# Shaping a nanobody against a Fido domain-containing protein

A tryptophan stands on one helix of the binding site, surrounded by a mix of nonpolar, polar and charged side chains. The target is a Fido domain-containing protein from Candidatus Woesearchaeota, and the binder is a 124-residue nanobody.

Target sequence: MIFEKKKSIKRLCSIVVQIKKLKLEELCRWYEKHKRKYPPLLLAAVMHNQFEKIHLFQDGNDRVGRLLLNYVLLQHKYPPINIRLKDRGRYYKCLQEYNQKNDIKPTLKFLISQYKKQF

Starting nanobody: QVQLVESVGGLVQPGDSLRLSCAASGPTSSVAGYAWFRQVPGKEREFVSHINSGGTTYYADSVEGRFTISRDSAKRTVYLQMNTLAPEDTAAYYCAAESLQIPFYRDPDNYGSWGQGTLVTVSS

The two are predicted to dock like this:
Amino acid sequence: MIFEKKKSIKRLCSIVVQIKKLKLEELCRWYEKHKRKYPPLLLAAVMHNQFEKIHLFQDGNDRVGRLLLNYVLLQHKYPPINIRLKDRGRYYKCLQEYNQKNDIKPTLKFLISQYKKQF
Amino acid sequence: QVQLVESVGGLVQPGDSLRLSCAASGPTSSVAGYAWFRQVPGKEREFVSHINSGGTTYYADSVEGRFTISRDSAKRTVYLQMNTLAPEDTAAYYCAAESLQIPFYRDPDNYGSWGQGTLVTVSS
Repeated sequence: MIFEKKKSIKRLCSIVVQIKKLKLEELCRWYEKHKRKYPPLLLAAVMHNQFEKIHLFQDGNDRVGRLLLNYVLLQHKYPPINIRLKDRGRYYKCLQEYNQKNDIKPTLKFLISQYKKQF
Repeated sequence: QVQLVESVGGLVQPGDSLRLSCAASGPTSSVAGYAWFRQVPGKEREFVSHINSGGTTYYADSVEGRFTISRDSAKRTVYLQMNTLAPEDTAAYYCAAESLQIPFYRDPDNYGSWGQGTLVTVSS
């Protein structure tokens, strides 16, 4: 991992911007503006699902989205979450509901459940 | 930057209907959702309604069943049909646009583009 603990979201956004320029730049600006306004797990879920929605526009590379999820969690001093292969079906259903209904609650409940399994 | 221009509002009687329109210009293909907000002087802006690019609609409890948001993509126009108007609906109405479809659509801070507003007055 080339990221240090104190590295900003700006560095991660630079990597992601090369994939989806305008929408990703706007998402990173949104994060910087609101990062103290919302509970960290909710914020991480929104950032993750927003990134995956932008990516679903061109391809389905969810590894970068999971990296973003964990980066936001660690920046707010939350433990990282590892989504196991057996849980991928539920994970994708949460993303599908977000994309269709703009509802973050299934993703948030899923992430809470992952914490209960891992910590 | 998307530009938004609201139609002229009006002075109406309780029980009347009024339709507002919001013309969008510029890079409208980047818009993920449109919303209406309203503001009474001395109060915070209040969420009224939201429509996303997929056509899903959301309403504040105070207007649900009375107001309908819609859009015409060919005309690049968003509408707010306001039925059964009451004096408490008196406000400046603002059209807003956002490009991220952040799930916090009730928060005006999540909208990057705004119209200048139009006054709707419902006499008592």

All structures and outcomes here come from computation, not laboratory measurement. Numbering runs sequentially along each chain, with no antibody scheme. Every change is in the binder, and each mutant is built from and compared with the current lead, initially the starting nanobody.

## Mutant 1

Do A to Y at position 32, Y to Q at position 58 and Q to R at position 101 leave binding unchanged?

Result: No, predicted binding falls sharply. In the lead, A32 (CDR1) has no lasting contact, Y58 (CDR2) hydrogen-bonds to the backbone of target K101, and Q101 (CDR3) meets target Q50 and N102. The mutant cannot be placed reliably, and no single change can be blamed.

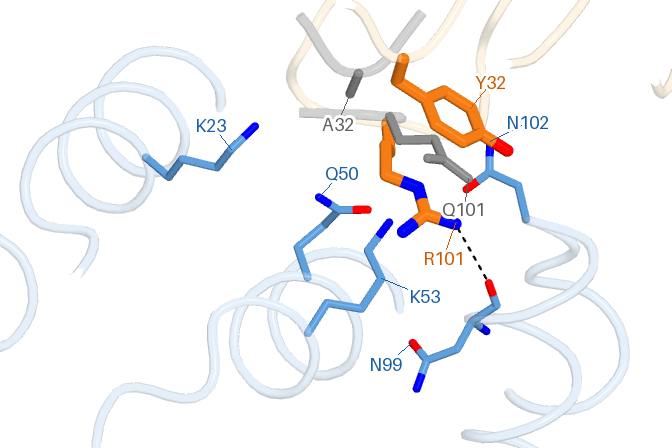
Positions 101 (Q to R) and 32 (A to Y), with old side chains gray, new ones orange, and target K23, Q50, K53, N99 and N102 blue. Here and below, any dashes link polar atoms that lie close in one sampled model; the text counts only contacts that most of the models share.

## Mutant 2

Is D to Y at position 107 enhancing, neutral or detrimental for affinity?

Result: Detrimental, by prediction. D107 in CDR3 forms a salt bridge with target K37 and a hydrogen bond to target Y38. The mutant's placement is uncertain, but losing the charge that pairs with the lysine is a plausible cause.

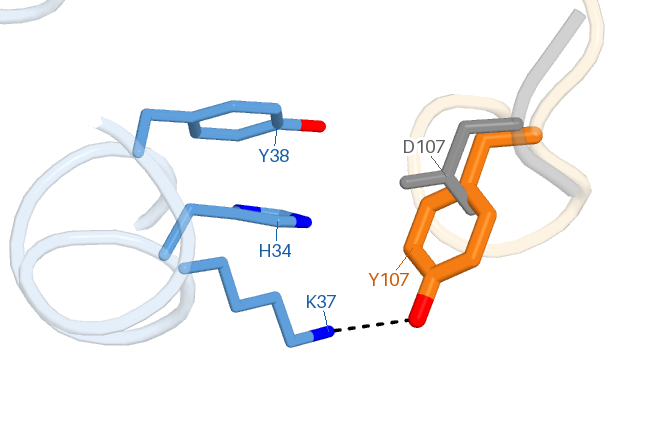
D to Y at position 107, with target H34, K37 and Y38.

## Mutant 3

Does Y to S at position 105 improve binding, or is it a liability?

Result: It is a predicted liability. Y105 in CDR3 only grazes target N102, and the mutant yields no dependable complex, so contacts do not explain the drop. The ring may help support the loop.

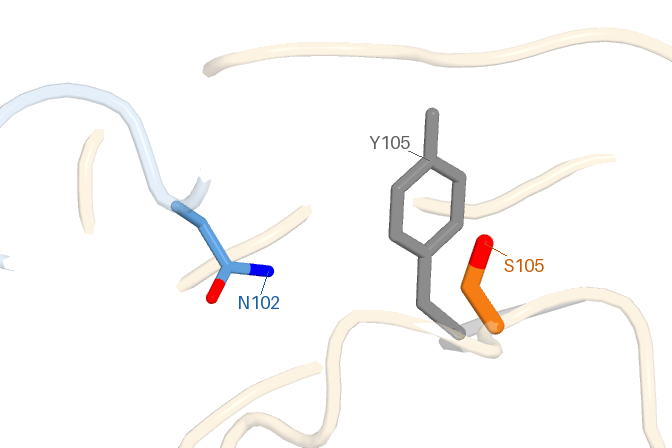
Y to S at position 105, with target N102.

## Mutant 4

What verdict would you give G to N at position 54 with T to Y at position 56?

Result: Favourable; predicted binding rises, and this becomes the current lead. Neither CDR2 position had a lasting contact. Now N54 hydrogen-bonds to the backbone of target N99 and Q100, while Y56 rests against target Q100 and K101. Binder N52 gains hydrogen bonds to target Q100 and N102, and the binder's L100 backbone reaches target K53. The pair appears to give CDR2 a broader foothold.

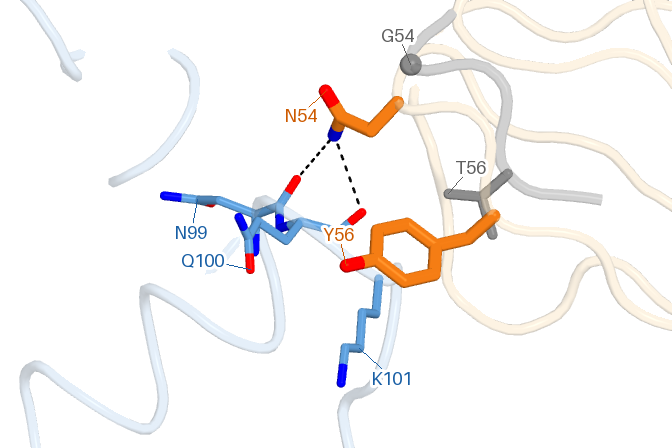
T to Y at position 56 and G to N at position 54, with target N99, Q100 and K101.

## Mutant 5

Does N to L at position 54 leave binding unchanged?

Result: No, modelled binding goes down. Leucine lies against target Q100 but cannot reproduce the amide's hydrogen bonds to the target backbone. Binder N52 and Q101 lose hydrogen bonds too, suggesting that N54 steadies a wider polar network.

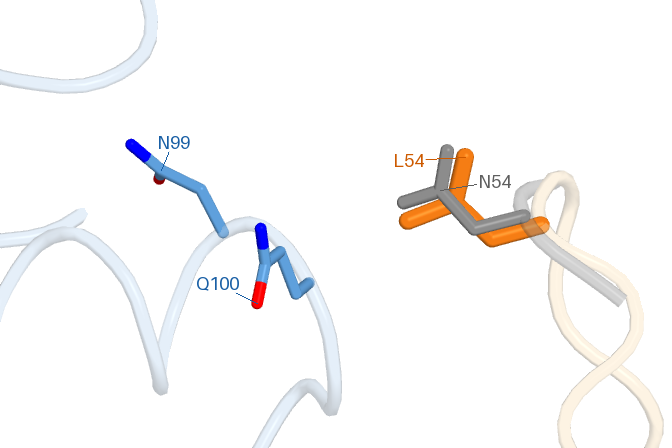
N to L at position 54, with target N99 and Q100.

## Mutant 6

How would you classify N to D at position 52, Q to Y at position 101 and P to W at position 103 together?

Result: Detrimental to predicted affinity. D52 loses the hydrogen bonds to target Q100 and N102. Y101 lies against target K53 and N102 but gives up the lead's hydrogen bonds to target Y98, N99 and N102. In CDR3, W103 keeps target I104 but trades V46 and Y98 for L42. Any of these could contribute.

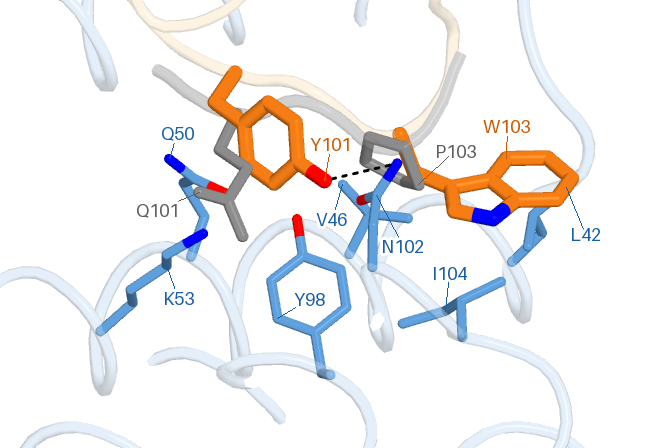
Q to Y at position 101 and P to W at position 103, with target L42, V46, Q50, K53, Y98, N102 and I104.

## Mutant 7

On the current lead, is D to Y at position 107 a help or a liability?

Result: A predicted liability, as before. This time the tyrosine can be placed: it only brushes target Y38, and both the hydrogen bond to Y38 and the salt bridge to target K37 are gone. This supports a need for negative charge here.

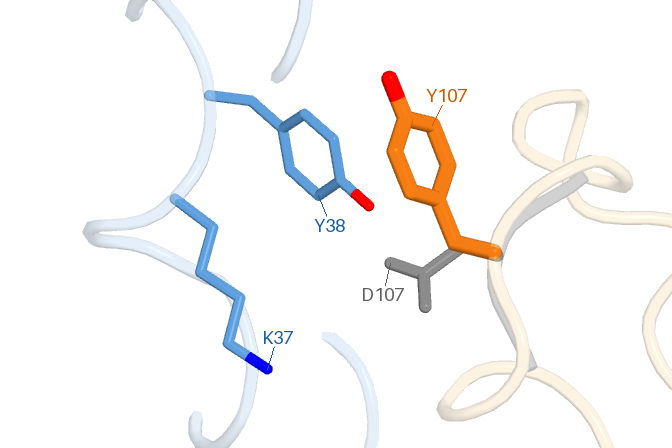
D to Y at position 107, with target K37 and Y38.

## Mutant 8

What is your verdict on P to R at position 103?

Result: Unfavourable; computed binding goes down. Arginine keeps proline's contacts with target V46, Y98 and I104, and adds a backbone hydrogen bond to Y98. However, the backbones of binder L100 and Q101 lose their bonds to target K53 and Y98, respectively. Proline's rigidity may hold the loop in shape, and a charge probably suits this nonpolar patch poorly.

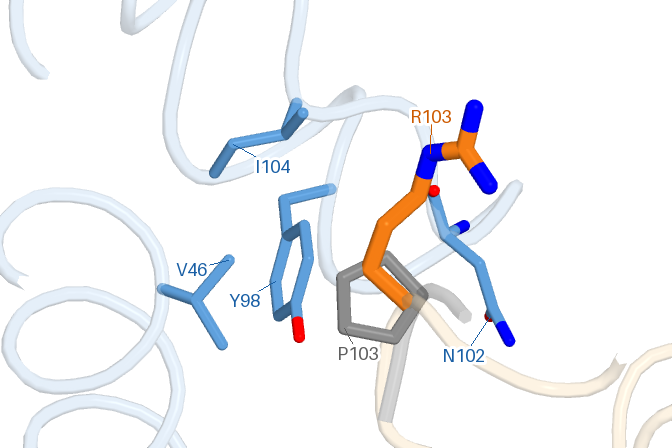
P to R at position 103, with target V46, Y98, N102 and I104.

## Mutant 9

Does S to N at position 99 leave binding unchanged?

Result: Yes, predicted binding is about the same, so the lead keeps serine. Both residues at this CDR3 position hydrogen-bond to target E26 and, through their backbone, to target K23. Asparagine adds packing against E26, while binder L100 loses its bond to target K53.

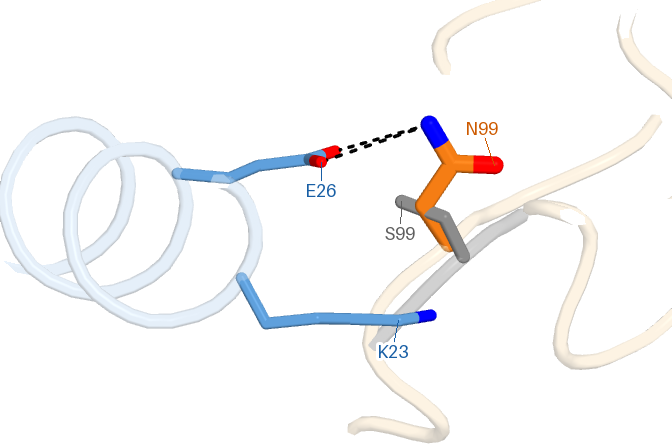
S to N at position 99, with target K23 and E26.

## Mutant 10

Is I to L at position 102 with P to R at position 103 enhancing, neutral or detrimental?

Result: Detrimental to modelled affinity. L102 keeps isoleucine's contacts with target W30 and Q50 and adds a backbone hydrogen bond to target N102. R103 hydrogen-bonds to target Y98 but no longer lies against it or V46. Arginine is unfavourable alone, making it the likelier cause.

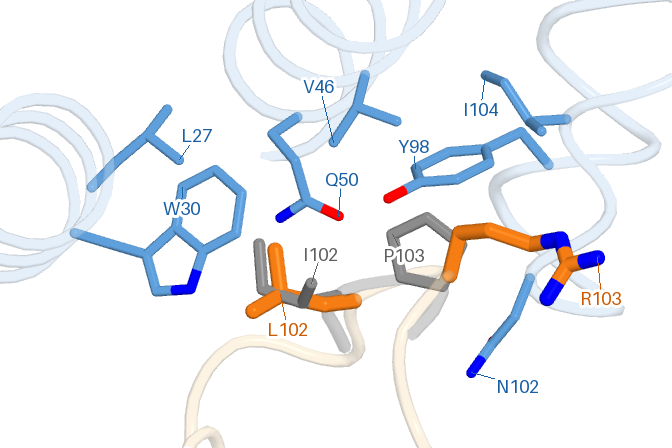
I to L at position 102 and P to R at position 103, with target L27, W30, V46, Q50, Y98, N102 and I104.

## Mutant 11

Do P to L at position 103, D to Q at position 109 and N to D at position 110 help or hinder binding?

Result: They are predicted to hinder it. Of proline's partners, L103 keeps only target I104. Further along CDR3, Q109 exchanges the salt bridge to target K37 for contact with K33, and D110 retains the hydrogen bond to target W30 but not H34. Both packing and charge pairing suffer, in unknown shares.

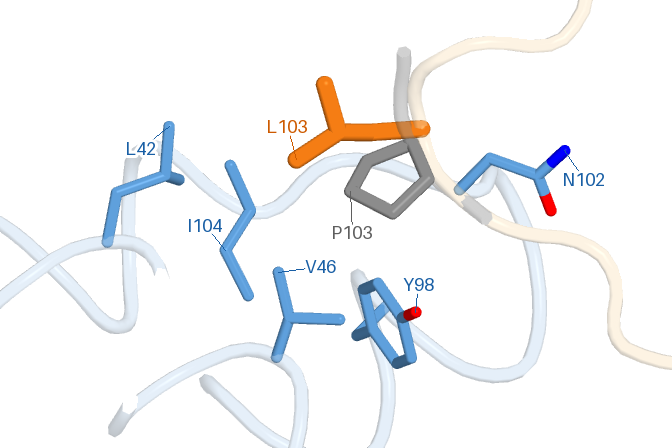
P to L at position 103, with target L42, V46, Y98, N102 and I104.

## Mutant 12

What verdict would you give N to L at position 52?

Result: Neutral; predicted binding is roughly flat, and asparagine stays. Hydrogen bonds to target Q100 and N102 give way to packing against target K101 and N102. That packing, with a new backbone bond from binder I102 to target N102, may offset the lost polar contacts.

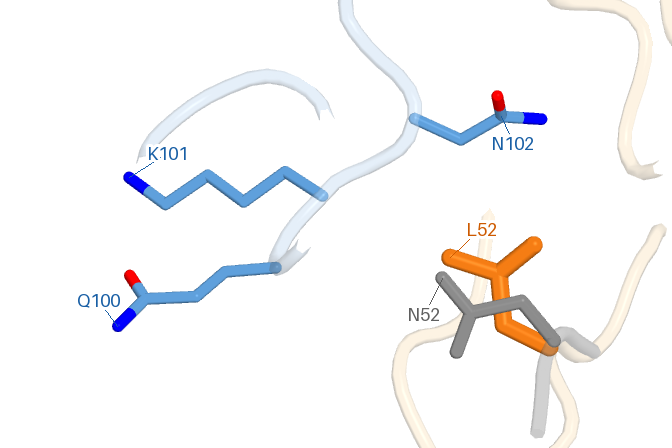
N to L at position 52, with target Q100, K101 and N102.

## Mutant 13

Do Y to F at position 58, P to M at position 103 and F to K at position 104 leave binding unchanged?

Result: No, predicted binding drops steeply, with no trustworthy placement. The changes remove the hydroxyl that can bond to target K101, the proline, and the CDR3 ring nestled among target W30, Y38, L42 and V46. Lysine in that hydrophobic pocket is a strong suspect, but is not tested alone.

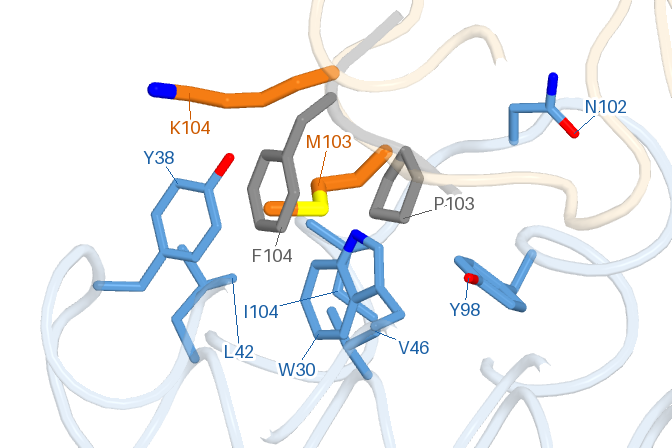
P to M at position 103 and F to K at position 104, with target W30, Y38, L42, V46, Y98, N102 and I104.

## Mutant 14

How would you classify N to S at position 54, Y to S at position 56 and S to T at position 99 together?

Result: Detrimental to computed affinity. T99 preserves the bonds to target K23 and E26. The new serines, seemingly too short, lose hold of target N99, Q100 and K101, and binder N52 loses its hydrogen bonds. This points toward CDR2 as the cause.

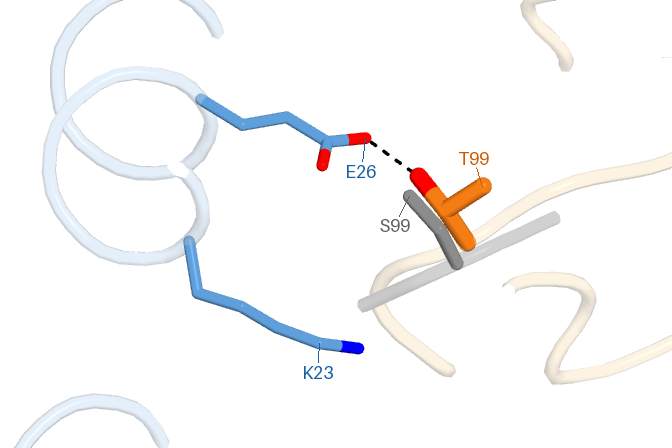
S to T at position 99, with target K23 and E26.

## Mutant 15

Does Q to F at position 101 improve binding, or is it a liability?

Result: It improves predicted binding and becomes the current lead. The backbone bonds to target Q50 and Y98 survive. Glutamine's hydrogen bonds to target N99 and N102 go, but the ring lies against target K53 and the stretch from N99 to N102. Covering the carbon portions of these polar residues apparently outweighs the lost bonds.

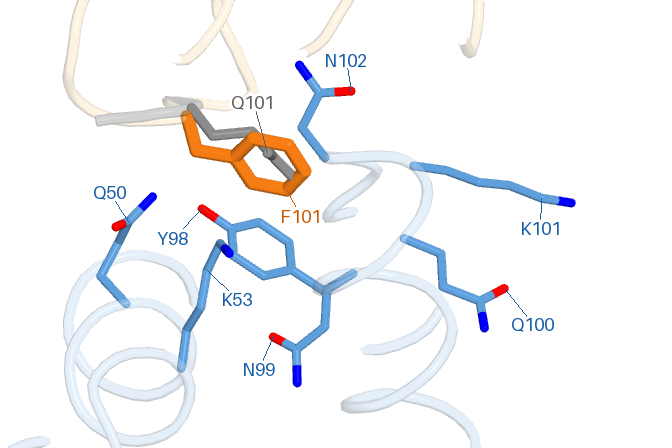
Q to F at position 101, with target Q50, K53, Y98, N99, Q100, K101 and N102.

## Mutant 16

What is your verdict on Y to N at position 58, S to Y at position 99 and I to L at position 102?

Result: Favourable; predicted binding goes up, and all three changes enter the lead. N58 loses the hydrogen bond to target K101. Y99 has a backbone bond to target K23 in place of serine's bond to E26. L102 still meets target W30 and Q50, and its backbone bonds to target N102, which also gains contacts from binder F101 and Y105. A closer fit around that asparagine may explain the gain, though no change is isolated.

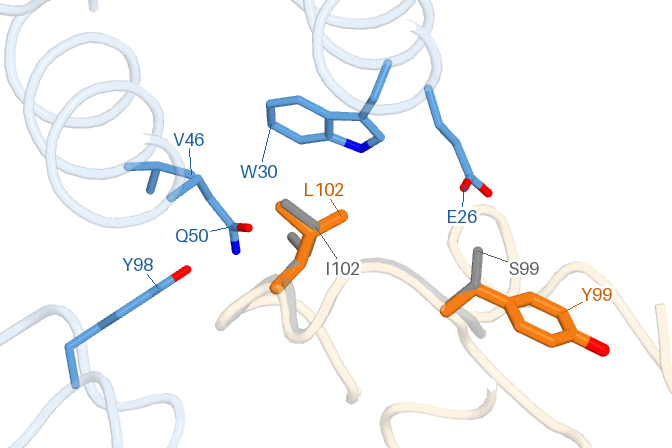
I to L at position 102 and S to Y at position 99, with target E26, W30, V46, Q50 and Y98.

## What this target wants from a binder

Mutant 16 is the best design overall, with a confidently modelled interface and far better predicted binding than the start. It carries the new residues N54, Y56, N58, Y99, F101 and L102.

Final nanobody: QVQLVESVGGLVQPGDSLRLSCAASGPTSSVAGYAWFRQVPGKEREFVSHINSNGYTNYADSVEGRFTISRDSAKRTVYLQMNTLAPEDTAAYYCAAEYLFLPFYRDPDNYGSWGQGTLVTVSS

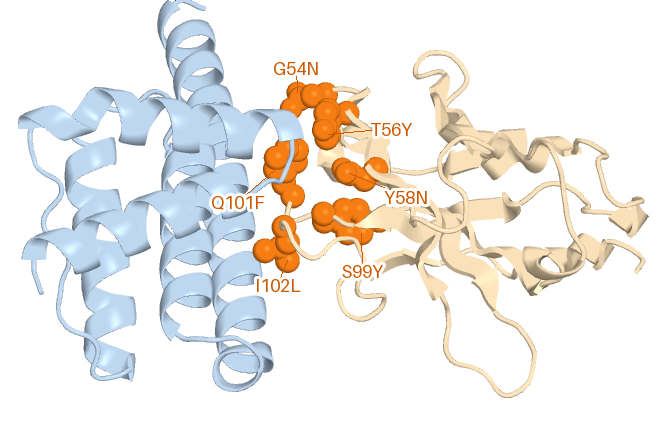
The whole final complex, with the target pale blue, the binder pale orange and the changed side chains as orange spheres.

The predictions favor a hydrophobic CDR3 core. Binder L100, L102 and F104 gather around target W30, P103 fits against target V46, Y98 and I104, and F101 lies between target K53 and N102. Backbone hydrogen bonds to target Q50, Y98 and N102 accompany this packing.

Around that core, the models favor acidic residues at binder positions 107 and 109 facing target K37, tyrosine at 105, and N54 with Y56 in CDR2. Evidence for 56, 104 and 109 comes only from contacts and combined changes. Positions 52 and 99 appear more tolerant.

The predictions argue against replacing P103, removing the charge at 107, shrinking Y105 to serine or trading the amide at 54 for leucine. More tentatively, they discourage lysine at 104 and short side chains at both 54 and 56.